Side-chain swaps in a minibinder against a dynein light chain

The target was dynein axonemal light chain 1-like isoform X1 from Aethina tumida, possibly a single domain of it: MELLEYLRYSNFWWSFWWLLIEPHMKISDMPKTTTIKDAIKKWEEANKKKISEAKAVGFQFQWPPIDRMDNSLSALVNCCILSLSANMIEKIAGVSSLKNLRILSLSKNYIKSFSGLEALGDTLEQLWLSYNFIEKLRGAQVLRKLKVLHINNNLIKEWSEFMKLTELSHLEELSFFGNPLYENYEESAWEAEVTKRLPNLKILDFESLTKV

The starting design was a minibinder of 67 residues: MRELLEFLIDNFDDEDENSLYYISRLIEIYLNDDESYRELKEMAKETKNSEVKMEIRMQLRFYKAER

Predicted starting complex, target first:
């Protein structure tokens, strides 16, 4: 059955479909990115409701990709769970109005720092930043309620940076494999080194640390 | 539909940029009741690939938040 080939070509056909819908549009006039405002419009058309009513909003895998977070996110007044995964975002911004946000995914983007999360410090419980370009953890300490951090496959290479995670007093789950620091250790040695520094951690790299 | 999802997960290619996209879109269709929720929850435990595991987990949270 050729369904898998159909799925493989869907992304390609989406690009050509743009040209058919707007016959006056030139290739040079095709949008190169999706704005948050554009994503909201598409979401409301697809879901037949206002985004202000949504408790969970997924903007993952936008095509064209989202490259900027901005204050258009303020429309998500009731949102508890927001995904912006698999886009081209470089900087975290525009989150100051997300008073109800508890879970934020920014995995598979181009993010280099924790800057921009200050407004979420008293409410955010989970932050997913896997597959980004983060070298420094400065700024993570503002997330006073954080229970889950996924930061595997970033660029963290020093224990002095890792130790900043000790300021996250509620942290229960961490994924960290695929960082340069992790690559220096065998798996059992890695677990031991993390446990020494984060003795209250319950889950490391998707494996339970709880023992009898 | 389950068989196709299992096939895509079993054949996940981290070098193919579309591999996770197809899985994500198929999960959106497949996840429509408590039975499929429980099945995906078990699939997330069993899969070794962290990208697929994390995608399933996020989709399960979207399901729960709207129910």

The site was a face of the target's strands, bearing I81, I103, W128 and H150, bordered by loops that supplied Q60, F61, K108, Y131 and F206. The binder's fourth helix lay across the strands, with M54 and M58 against target W128 and F62 on a patch around target A56 and I81. From its second helix, L20, Y21 and S24 gathered around target F61.

The structures and binding changes described here all come from a computational model, and none was observed experimentally. Each mutant was built on, and compared with, the best design so far, called the template. Swaps always refer to binder residues.

E51->L left predicted binding essentially unchanged. The glutamate, in the fourth helix, had formed a salt bridge with target K108 and rested against Y131. Leucine kept only the ring contact, while binder M58 and R61 picked up target S83 and I103. Either the salt bridge was worth little or these gains offset it. The starting design remained the template.

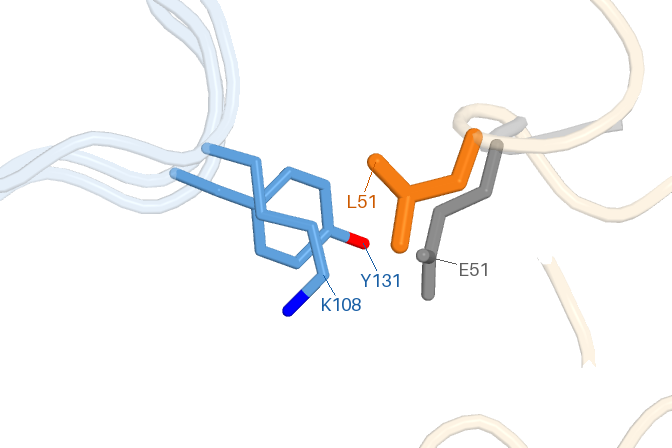
E51->L beside target K108 and Y131, with the old side chain in gray, the new one in orange and target residues in blue. Here and below, any dashes link polar atoms that lie close in one sampled model; the text follows the consensus of the predictions, so the two can differ.

E17->P/N18->F/M54->E was a better predicted binder and became the template. Neither loop residue 17 nor residue 18, in the second helix, had made a lasting contact. Now the proline met target F16, and the phenylalanine sat among target F12, W13, F16 and W17. At position 54, glutamate stayed against target W128, H150 and F206 and added hydrogen bonds to S107, S130 and H150. A carboxylate suits this cluster of polar groups, which methionine could only cover, but the new hydrophobic contacts could also have supplied the gain.

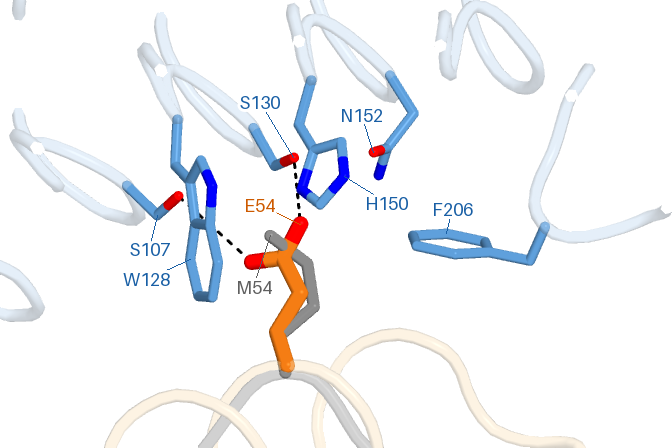
M54->E among target S107, W128, S130, H150 and F206.

F18->N/E54->P ranked far worse, and no reliable binding pose emerged. The swaps removed both the ring facing the target's aromatic cluster and the carboxylate bonded to its serines and histidine. Proline also lacks the amide hydrogen a helix needs, making it the likelier culprit within the fourth helix, although it was not tested alone.

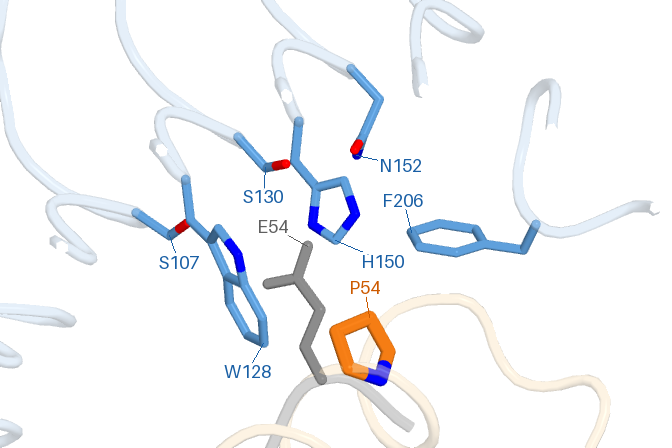
E54->P with target S107, W128, S130 and H150.

L20->M/E51->D/K53->R was a much poorer predicted binder, again without a dependable pose. In the template, L20 touched target F61 and K108, E51 paired with K108, and K53 lay against F206. Each swap looks conservative, yet methionine is more flexible than leucine, aspartate is shorter than glutamate and less suited to a helix, and arginine is bulkier than lysine. Which difference mattered was unclear.

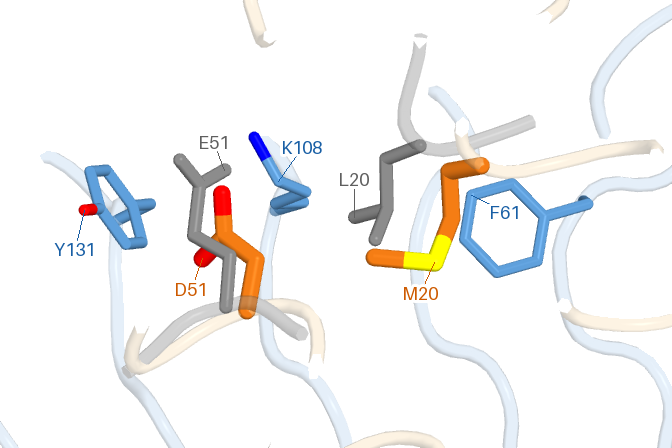
E51->D and L20->M near target F61, K108 and Y131.

Y21->L/R57->Y/R61->Q ranked about level with the template and was not kept. Leucine at 21 held on to target F61 but lost F12, and position 57 had only a marginal contact with target W128 before or after. R61 had lain against target I103 and W128 and hydrogen-bonded to Q126, all of which glutamine merely grazed. Binder A65 gained a contact with target I81. The three original side chains thus appeared replaceable, at least together.

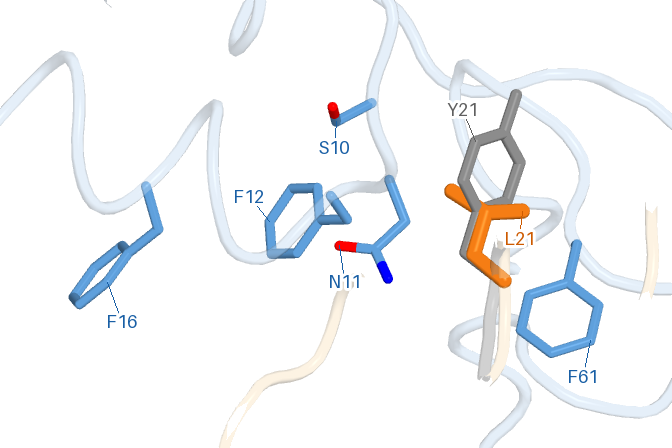
Y21->L near target F12, F16 and F61.

E28->I was predicted to destabilize the complex severely. This second-helix glutamate had only brushed target Q60, and isoleucine found no consistent partner. So small a change in contacts does not explain so large a loss. Perhaps the acid's charge mattered, or a β-branched hydrophobic residue suited this part of the helix badly.

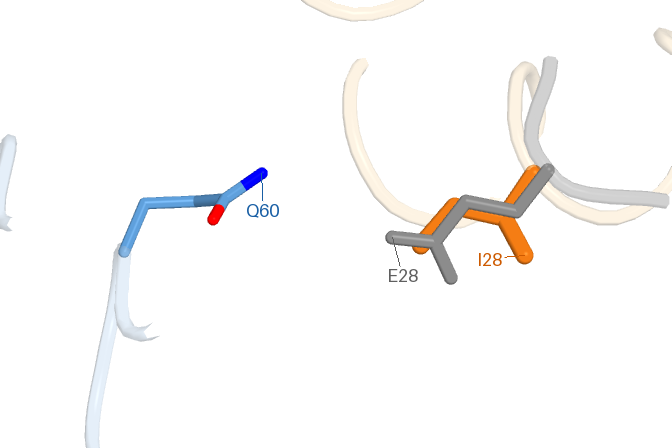
E28->I opposite target Q60.

With Y22->R/F62->Y, predicted binding was sharply reduced and the model could not place the binder with confidence. Y22, in the second helix, had touched target L7, while F62 covered target A56, V57, G58, I81 and S83. Tyrosine might push a hydroxyl into that largely nonpolar patch, and arginine trades an aromatic ring for a charge. Either could have been responsible.

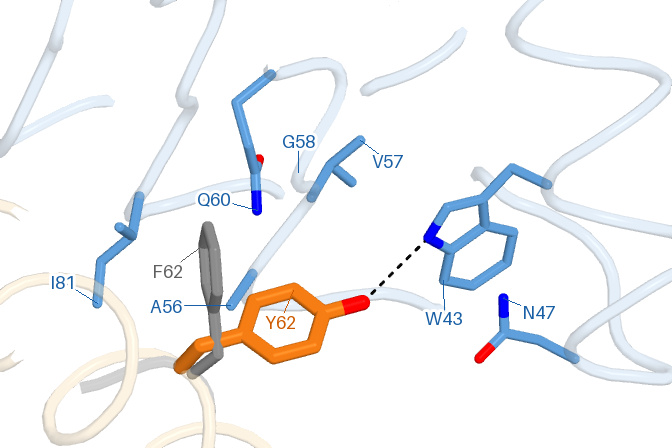
F62->Y at target A56, V57, G58 and I81.

E28->Y/K53->Q also ranked far worse and gave no trustworthy pose. It replaced the lysine lying against target F206 with a shorter, neutral side chain, and again removed the acid near target Q60. Since a swap at 28 had been so costly alone, that position was the natural suspect, though K53->Q was not cleared.

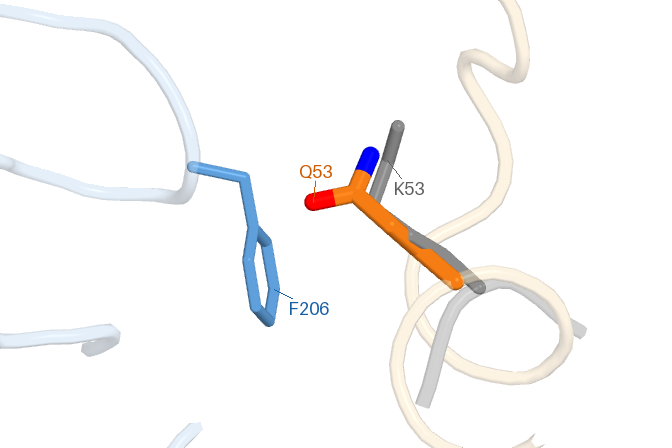
K53->Q beside target F206.

R61->L was expected to be a much stronger binder and became the template. Leucine gave up the hydrogen bond to target Q126 but kept the contacts with I103 and W128. Nearby, binder M58 gained target S83, while binder F18 and Y21 lost target F12. The likely explanation is that I103 and W128 form a greasy surface, which leucine can cover without bringing a charge out of water. That would also fit the earlier glutamine, which was uncharged but polar and hardly reached the surface.

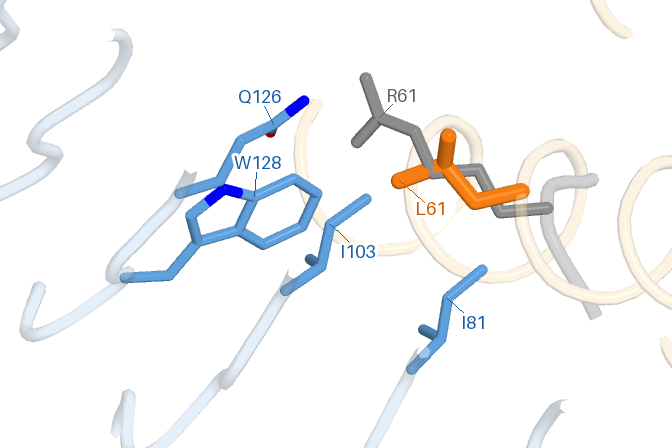
R61->L among target I81, I103, Q126 and W128.

T47->V/Q59->Y improved predicted binding and was carried forward. Loop residue 47 made no persistent target contact as either threonine or valine. In the fourth helix, Q59 had only skimmed target Q60, whereas the longer tyrosine hydrogen-bonded to it. Binder E51 also gained a hydrogen bond to target Y131, and binder R57 settled against W128. The tyrosine offered the more visible explanation, but valine could have acted through the binder's own fold.

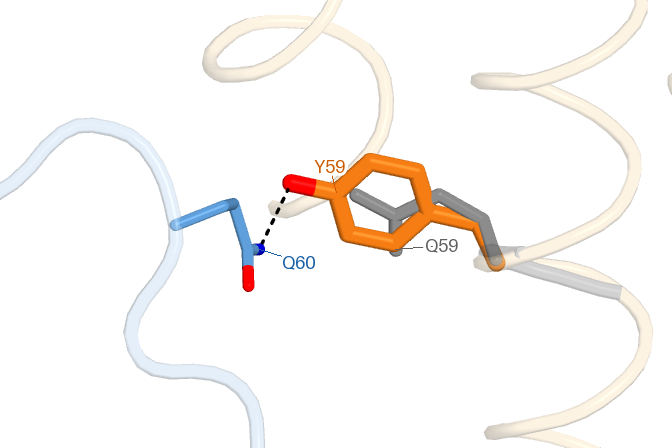
Q59->Y next to target Q60.

F7->A/F18->N/E42->Q made no appreciable difference to predicted binding, so the template stood. Positions 7 and 42, in the first and third helices, were not engaged with the target either way. F18 by now rested only on target W17, and asparagine left just a glancing contact with W13. The ring seemed dispensable here, which strengthened the suspicion that proline had caused the collapse of F18->N/E54->P.

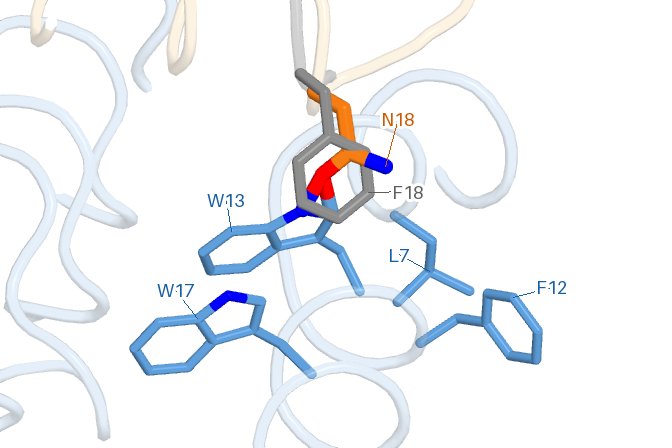
F18->N near target F12, W13 and W17.

F18->N/Y59->Q/F62->I ranked about the same as the template and was set aside. Besides the contact with target W17, it lost the tyrosine's hydrogen bond to Q60. Of the patch that F62 had covered, isoleucine reached only target A56. The contacts do not explain why these losses cost so little, though position 62 did remain nonpolar.

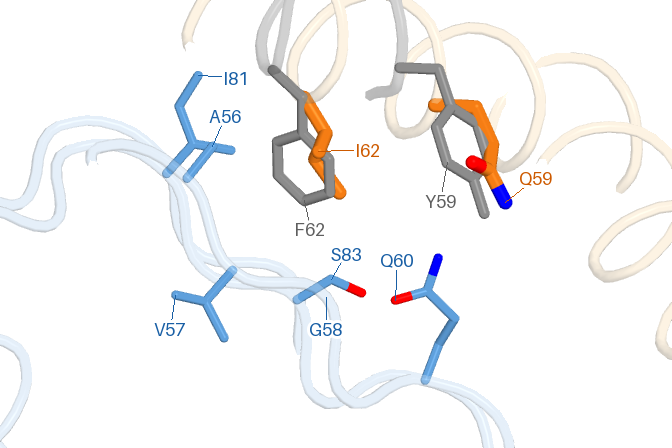
F62->I and Y59->Q with target A56, V57, G58, Q60 and I81.

For R25->K/Y59->Q/F62->I, predicted binding was likewise unchanged, and the template was retained. R25, in the second helix, had hydrogen-bonded to the backbone of target Q60 and F61, which lysine only approached. Positions 59 and 62 lost the same contacts as before. Binder E55, however, formed a new hydrogen bond to target Q60 and may have partly compensated.

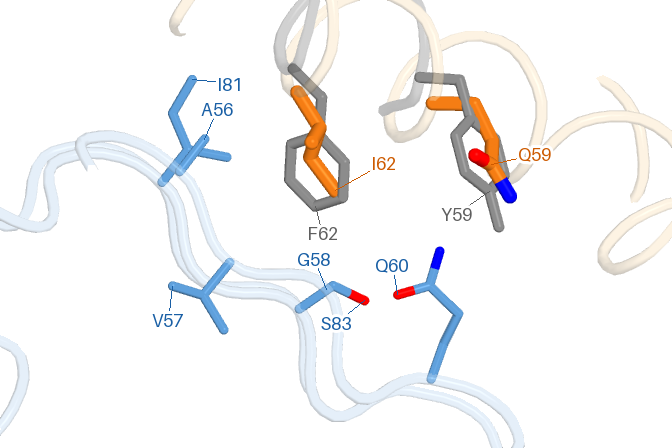
F62->I and Y59->Q around target A56, G58, Q60 and I81.

E28->R/R57->S/E66->I was expected to be a far weaker binder. In this template E28 hydrogen-bonded to target Q60, and R57 lay against W128 while forming a salt bridge with E173. E66, at the end of the fourth helix, paired with target K49 and hydrogen-bonded to the backbone of K55 and A56. The replacements made only fleeting contacts, and binder R25 and E51 each lost a hydrogen bond too. Blame cannot be divided, but once more a large drop accompanied the removal of E28.

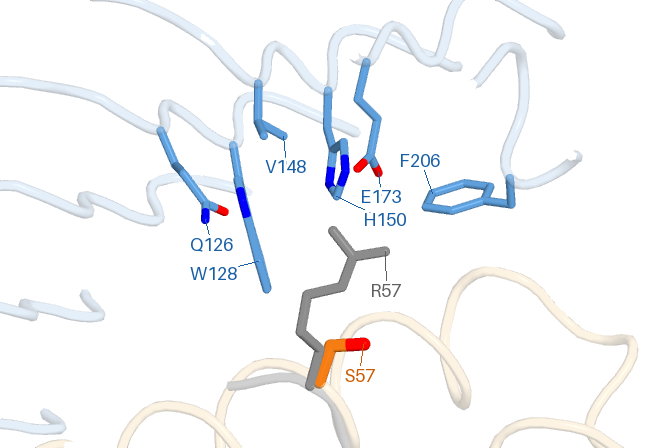
R57->S near target W128, H150, E173 and F206.

R25->Q/K53->Y/F62->W ranked worse. Glutamine at 25 lost the hydrogen bonds to the backbone of target Q60 and F61. Tyrosine at 53 still touched target F206 but lacked the lysine's hydrogen bond to its backbone. Tryptophan at 62 spread further than phenylalanine, reaching target Q60 and S83. The wider coverage did not yield a better design, perhaps because polar contacts were lost or because the larger ring fitted less comfortably.

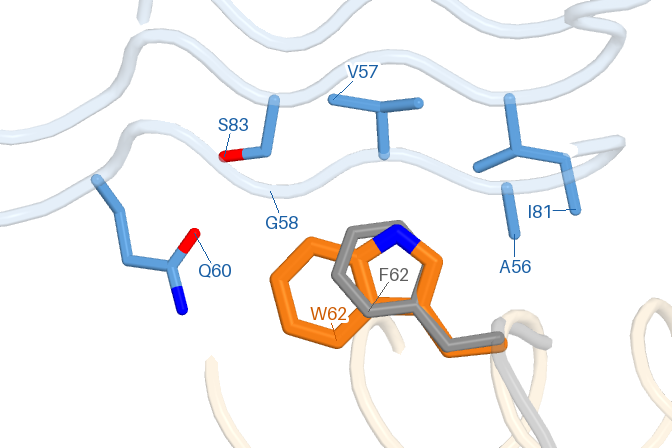
F62->W over target A56, V57, G58, Q60, I81 and S83.

D33->E/Y59->Q was a poorer predicted binder. Loop residue 33 stayed out of regular contact with the target. Glutamine at 59 again lost the hydrogen bond to target Q60, and binder R25 lost its bond to that residue's backbone, while the backbone of binder D14 gained one to target R8. A looser hold on Q60 is a plausible cause. However, Y59->Q had been tolerated twice alongside F62->I, so its effect may depend on context, or D33->E may have contributed.

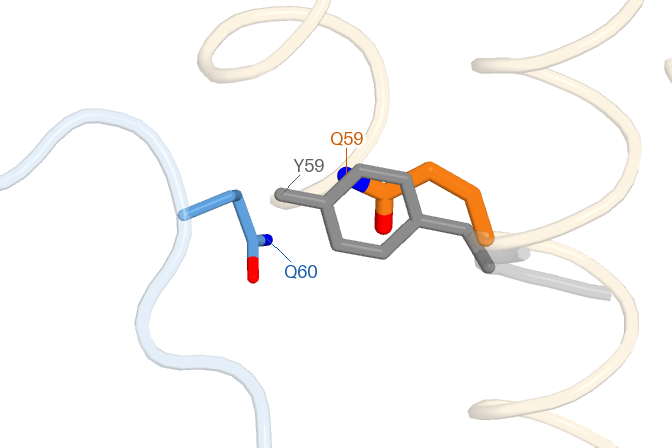
Y59->Q beside target Q60.

The best design overall carried E17->P/N18->F/T47->V/M54->E/Q59->Y/R61->L. It ranked far better than the start, and its interface was predicted with confidence.

Its sequence was: MRELLEFLIDNFDDEDPFSLYYISRLIEIYLNDDESYRELKEMAKEVKNSEVKEEIRMYLLFYKAER

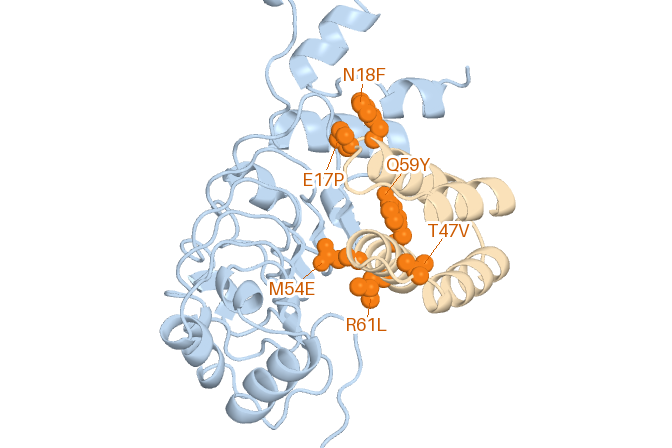
The final complex, with the target in pale blue, the binder in pale orange and the side chains that differ from the start as orange spheres.

Against this target, the predictions favor a helix laid across the strands, with each side chain matched to the surface beneath it. The clearest preference is for leucine at binder position 61, over target I103 and W128. Beside it, M58 and F62 continue the nonpolar face. Isoleucine was tolerated at 62, whereas mutants containing tyrosine or tryptophan there ranked worse. Position 54 appears to suit a glutamate that can hydrogen-bond to target S107, S130 and H150, although that swap was never isolated.

Around this core, the favored design surrounds target F61 with L20, Y21 and S24, and holds target Q60 through hydrogen bonds from R25, E28 and Y59. K53 bonds to the backbone of target F206, and E51, R57 and E66 meet opposite charges on target K108, E173 and K49. Positions 18, 21, 51 and 57 each accepted a substitution in some setting. The predictions argue most consistently against replacing E28, and they also caution against proline within the fourth helix and against giving up several polar contacts at the rim together.